The binder covers a mostly helical patch on an HTH arsR-type domain-containing protein from Subtercola. Glycines and an alanine leave part of this surface low and open, with larger polar, hydrophobic and charged side chains around them.

Target sequence: MSRGGPQPKMDPALAEVARLLQATPTRMAVLASLNIDGPQTRGELMSRLGLGVGAVQHQLMSLREIGLVVAVPLEEPDRYHRTEYRIASEALIAIYRTLGLGLGLTA

Starting binder, a three-helix minibinder of 71 residues: MSEASEKLKRILKRYIDDFVELYEEAKENGDDEDVEELLRFLRAYVAAFIEVYEKGLSPEEAEEKLEFYLQ

Folding the sequences together gives this model.
Amino acid sequence: MSRGGPQPKMDPALAEVARLLQATPTRMAVLASLNIDGPQTRGELMSRLGLGVGAVQHQLMSLREIGLVVAVPLEEPDRYHRTEYRIASEALIAIYRTLGLGLGLTA
Amino acid sequence: MSEASEKLKRILKRYIDDFVELYEEAKENGDDEDVEELLRFLRAYVAAFIEVYEKGLSPEEAEEKLEFYLQ
């Protein structure tokens, strides 16, 4: 989101954070629920958010790839309904602070 | 083929493999709506994987393709 006229771009780290967060409604809903409602299985997220299995699983895998969500592994292969997902709170806070500082929202 | 492109191929293959497990379980359980949704995602992941393999897409380009295919 650029402002009018030529201005310095965000630093590369801030731009990368903004790109990785991609604030789609589904991603935000999953992040918010995990942060507010606590650790959940995929099925609990599906039920609580009214989202399909594909939409939720896609976000969980994407959020794990960028380090915002952590899964508690199960010993058995049937981890799809027993795995709990939780926010990596330190990572989320760091991204929030970096983004806020870059956008001037912390004042 | 860049190192970033190879990493992206591994990630997409991981997504495909995971969704295949979900699809097989949904099919075994008779969850027809889940089966249809999982197939939609699988088709999108496979299409994106093929384009990354053929064109060496960046992570940003791959994400755009996934969004396009998932519509």

At the outset, binder helices 1 and 2 lie along the target from G52 to E65, and helix 3 reaches target R19 and Q22. All structures and binding outcomes here come from prediction, and none has been measured.

## Step 1: positions 14 and 22

The replacements are R to E at position 14 and L to Q at position 22, both in helix 1. Binder R14 only grazes target M61, while L22 rests against target Q57 and Y80. Introduced into the starting design, the pair produces a predicted loss in binding.

The variant cannot be placed reliably on the target, so the start remains the working design. Making a hydrophobic contact polar could be costly, but so could the charge reversal.

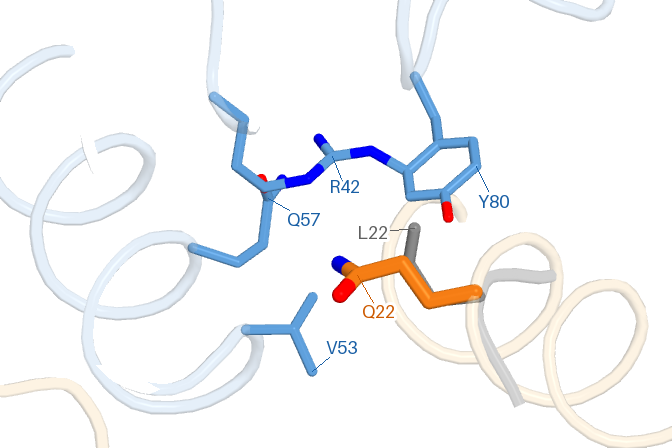
L to Q at position 22, laid onto the earlier pose, with the old side chain gray, the new one orange and target R42, V53, Q57 and Y80 blue. Each close-up shows one of several predicted models, with close polar atoms joined by dashes; only those that persist from model to model count as bonds in the text.

## Step 2: position 41

Next is F to Y at position 41, in helix 2, where the ring covers target G54, A55 and H58. Predicted binding after this replacement is worse than that of the working design.

No dependable pose emerges to show why an added hydroxyl hurts here. F41 stays.

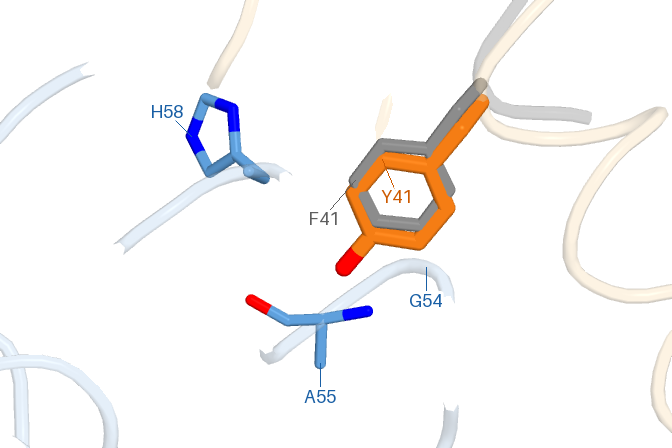
F to Y at position 41, beside target G54, A55 and H58.

## Step 3: positions 14 and 25

This step combines R to V at position 14 with E to D at position 25. In helix 1, R14 brushes target M61 and E25 leans on target Y80. Once both are introduced, the modelled interaction weakens.

The pose is again uncertain, and both are dropped. Valine and aspartate suit helices less well than the residues they replace, which may contribute. Losing R14 is shared with step 1, but neither step isolates it.

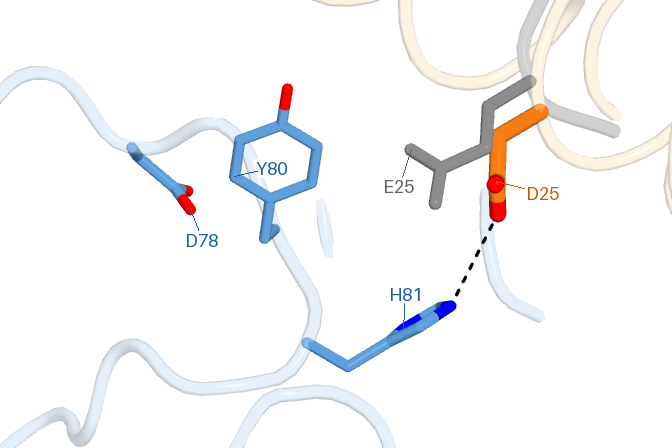
E to D at position 25, with target D78, Y80 and H81.

## Step 4: positions 66 and 71

The replacements are L to R at position 66, in helix 3, and Q to A at position 71, at the chain's end. Neither old residue holds a steady target contact. Introduced into the working design, they produce a predicted gain in binding.

R66 forms a salt bridge with target E65, although it also sits near the like-charged target R19. A71 lies against target Q22, and the backbones of A71 and L70 hydrogen-bond to target H58 and S62, respectively. Binder E60 loses its salt bridge to target R19. Anchoring the C-terminal end probably outweighs that loss, though neither replacement can claim the gain alone. Both carry forward.

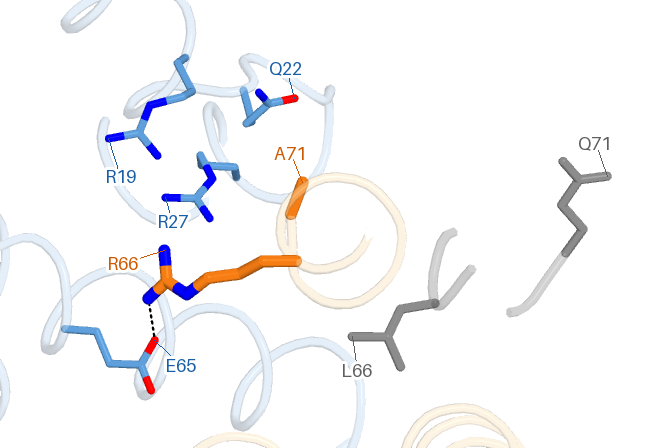
Q to A at position 71 and L to R at position 66, the old binder laid onto the new pose, with target R19, Q22, R27 and E65.

## Step 5: position 41

F to Y at position 41 is now tried on the new background, where F41 still covers target G54, A55 and H58. Computed binding is on par with that of the working design.

Tyrosine touches the same residues, and F41 is retained. The contrast with step 2 suggests that a replacement's cost depends on the rest of the interface.

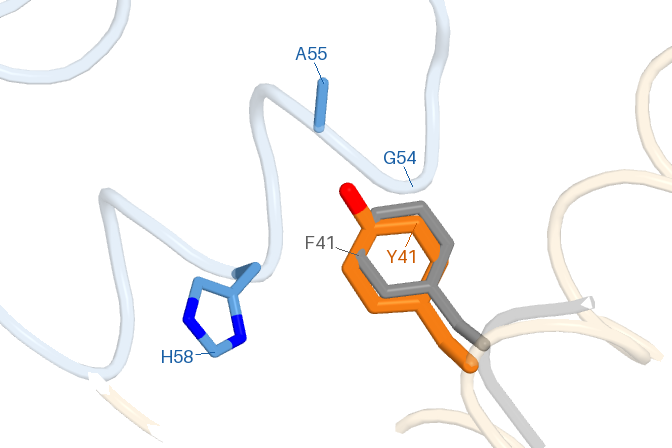
F to Y at position 41, against target G54, A55 and H58.

## Step 6: position 67

The replacement is E to Y at position 67, where the helix 3 glutamate just reaches target R19 and Q22. Once it is introduced, the predicted interaction strengthens.

Y67 settles against both residues and hydrogen-bonds to the backbone of target R19, while binder E63 loses a salt bridge to that arginine. The ring plausibly gives these long side chains a broader surface to lie on. Y67 joins the working design.

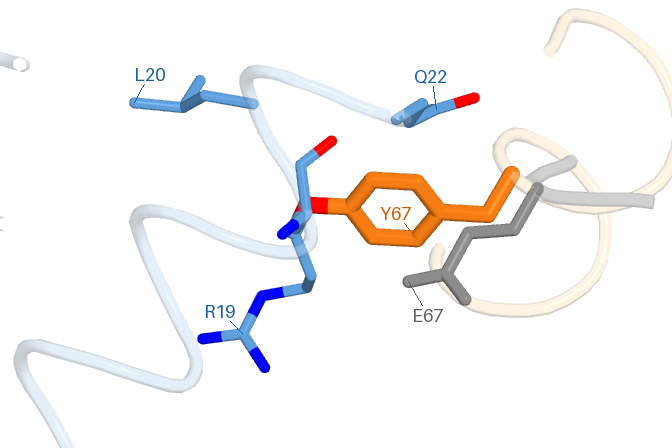
E to Y at position 67, with target R19, L20 and Q22.

## Step 7: position 11

I to V at position 11 shortens a helix 1 side chain that touches target E65. In the working design, it produces no net change in predicted binding.

Valine keeps the contact, so isoleucine's extra carbon seems to add little. I11 stays.

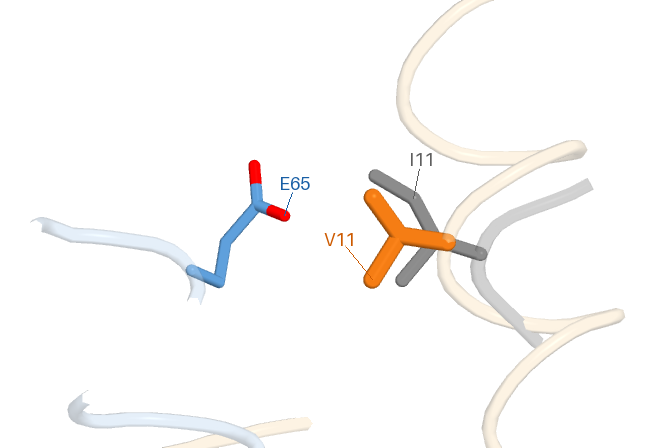
I to V at position 11, next to target E65.

## Step 8: position 41

F to W at position 41 enlarges the ring lying over target G54, A55 and H58. Modelled binding afterward is about equal to that of the working design.

Tryptophan covers the same patch, which apparently has room for it. Elsewhere, binder E63 regains its salt bridge to target R19, and Y67 loses its hydrogen bond to that residue's backbone. F41 is kept.

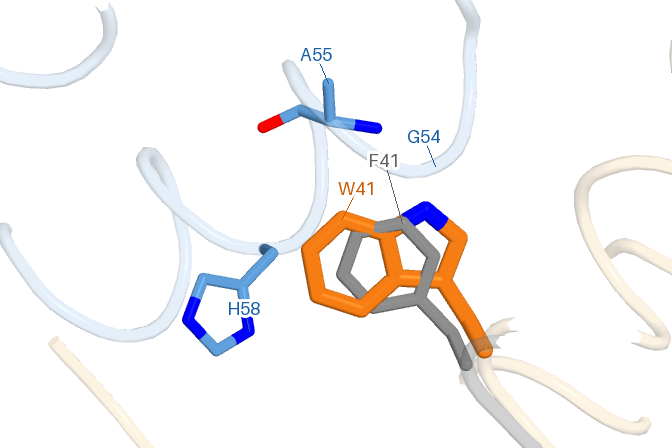
F to W at position 41, over target G54, A55 and H58.

## Step 9: position 17

The replacement is D to S at position 17, where the helix 1 aspartate has no lasting contact with the target. Once serine is in place, the computed interaction strengthens.

Serine makes no steady contact in this model either. Binder R66 even loses its salt bridge to target E65, and Y67 its hydrogen bond to target R19, so the contacts do not explain the gain. S17 carries forward.

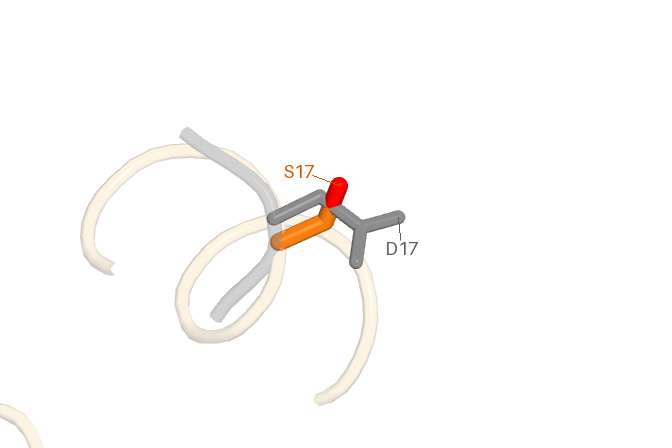
D to S at position 17, with no target residue near enough to draw.

## Step 10: position 69

Y to D at position 69 removes a helix 3 ring that only skims target H58. Introduced into the working design, it produces a loss in predicted binding.

D69 finds no steady partner, and the pose shifts. Binder L70 loses its backbone hydrogen bond to target S62, while A71 loses its contact with target Q22 and its bond to target H58. Aspartate, charged and a poor helix former, may unsettle the segment that positions them. Y69 stays.

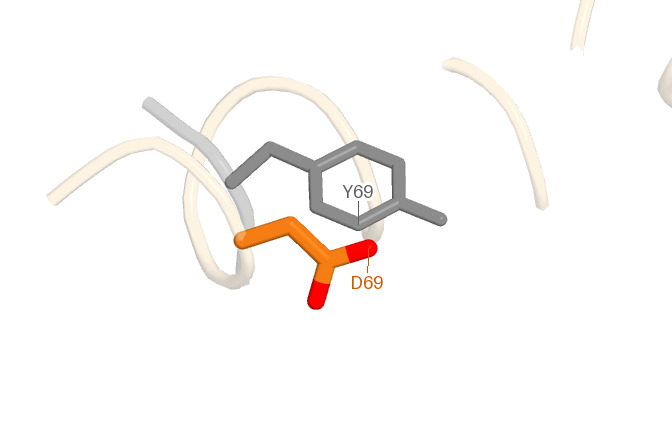
Y to D at position 69, with no target residue in drawing range.

## Step 11: position 70

Next is L to Q at position 70. This helix 3 leucine sits against target H58, and its backbone hydrogen-bonds to target S62. Binding after the replacement is predicted to be worse than that of the working design.

Glutamine hardly reaches target H58, and binder A71 loses its backbone bond to that histidine. Leucine's hydrophobic bulk probably helps seat the neighbouring backbone, and L70 is retained.

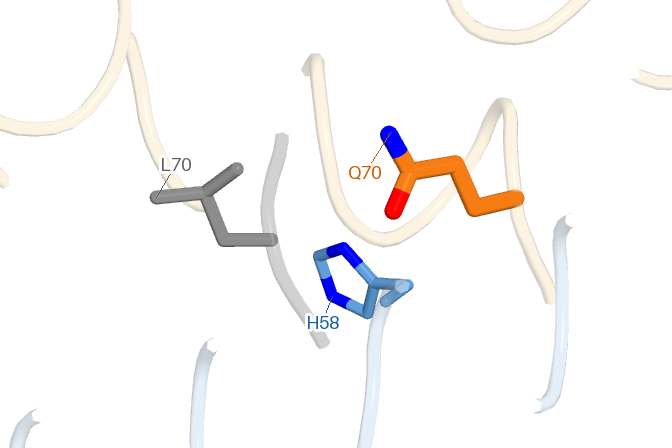
L to Q at position 70, the old binder laid onto the new pose, with target H58.

## Step 12: positions 18 and 41

This step pairs D to V at position 18 with F to Y at position 41. In helix 1, D18 hydrogen-bonds to target Q57 and touches target M61, while F41 covers target G54, A55 and H58. Once both are introduced, the modelled interaction strengthens.

V18 trades the hydrogen bond for close contact with target Q57, M61 and D78, and Y41 keeps the old ring's partners. Binder L22 gains contact with target V53, while F19 loses target M61. An uncharged side chain may fit better between a methionine and an aspartate, but valine is not tested alone. Both replacements carry forward.

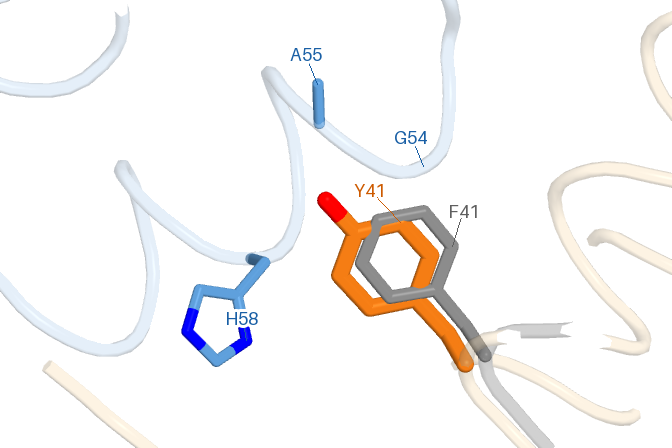
F to Y at position 41, facing target G54, A55 and H58.

## Step 13: positions 11 and 69

The replacements are I to V at position 11 and Y to V at position 69. I11 rests on target E65, and Y69 grazes target H58. Together they produce no net change in computed binding.

Each valine keeps its predecessor's contact, and neither is adopted. Position 69 seems not to need a ring, which suggests that the trouble in step 10 comes from aspartate itself.

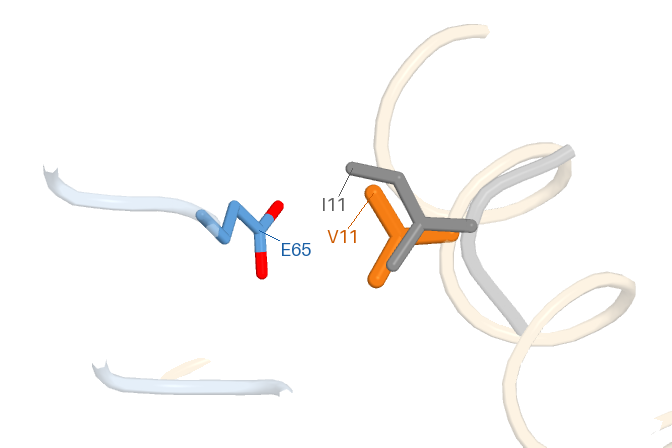
I to V at position 11, beside target E65.

## Step 14: positions 41 and 67

Y to F at position 41 comes with Y to I at position 67. Y41 lies over target G54, A55 and H58, and Y67 against target R19 and Q22. Expected binding is on par with that of the working design.

Both new residues keep those partners. Binder E63 gains a salt bridge to target R19, while R66 brings a like charge near it. Nonpolar bulk may matter more than the hydroxyls at these sites. Both tyrosines stay.

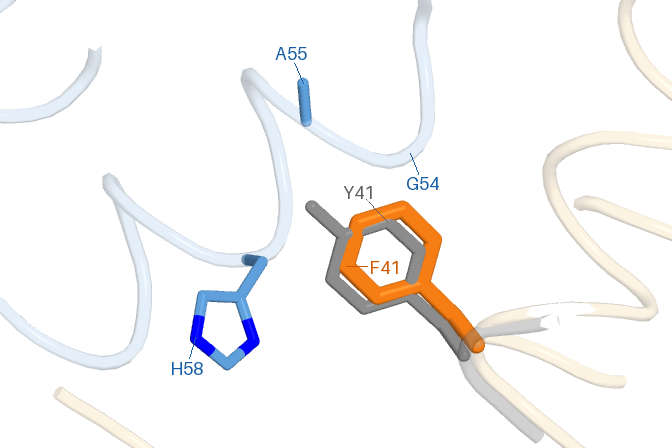
Y to F at position 41, with target G54, A55 and H58.

## Step 15: positions 67 and 71

Y to E at position 67 and A to Q at position 71 restore two starting residues. Y67 touches target R19 and Q22, while A71 touches target Q22 and bonds through its backbone to target H58 and Q59. Once the pair is introduced, the predicted interaction weakens.

E67 keeps only target R19. Q71 holds on to target Q22 and H58 but lacks the bond to Q59. Less coverage at position 67 would agree with step 6, though either replacement may contribute. Neither is kept.

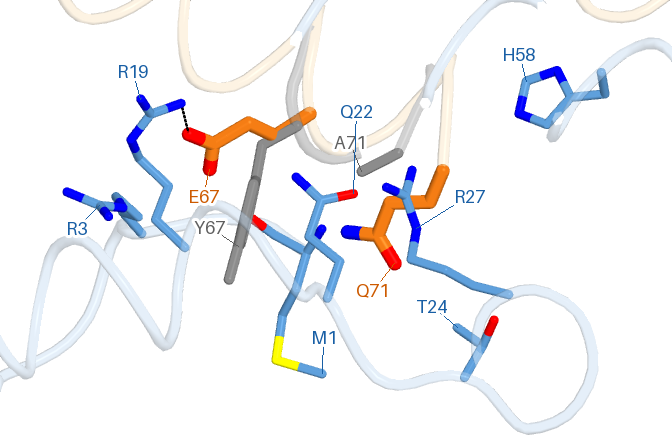
A to Q at position 71 and Y to E at position 67, with target residues including R19, Q22, R27 and H58.

## Step 16: position 11

I to V at position 11 is tried alone again, with I11 still against target E65. Introduced into the working design, it produces no net change in modelled binding.

Valine makes the same contact, so either branched side chain appears adequate. I11 remains.

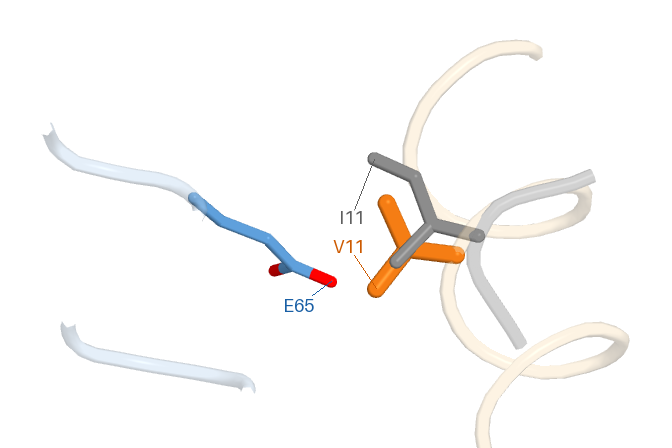
I to V at position 11, alongside target E65.

## What this target wants

The best design overall is the one from step 12: MSEASEKLKRILKRYISVFVELYEEAKENGDDEDVEELLRYLRAYVAAFIEVYEKGLSPEEAEEKRYFYLA

It carries S17, V18, Y41, R66, Y67 and A71, and is predicted to bind far better than the start, with a confidently modelled interface.

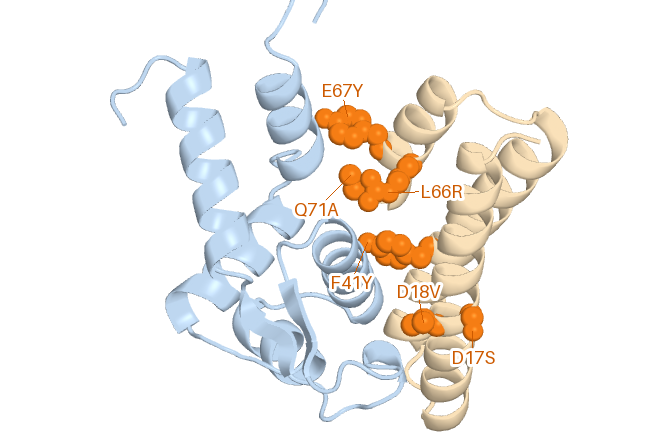
The whole final complex, with the target pale blue, the binder pale orange and side chains that differ from the start as orange spheres.

At the centre, the predictions favor aromatic cover over target G54, A55 and H58, supplied by binder F19, Y41 and Y45. At position 41, F, Y and W perform alike once the C-terminal end is engaged, although Y is a setback in the starting design. Binder E37 hydrogen-bonds to the target backbone from V53 to A55, and the nonpolar V18, L22 and L38 together cover target V53, Q57 and M61. Positions 19, 37, 38 and 45 are never varied, so their roles rest on the model alone.

At the C-terminal end, the predictions favor a bulky uncharged residue such as Y or I at position 67, leucine at 70, and the pair R66 and A71, with the binder's backbone bonding to target H58, Q59 and S62. At the edges, either I or V serves at position 11, and serine is preferred to aspartate at 17. In the final model, S17 hydrogen-bonds to target R79, and binder R14 and R66 form salt bridges with target E65.

The predictions argue against aspartate at 69 and glutamine at 70, both of which cost backbone hydrogen bonds, and against glutamate at 67. They also suggest caution at positions 14, 22 and 25, where replacements fare worse but are tested only in pairs.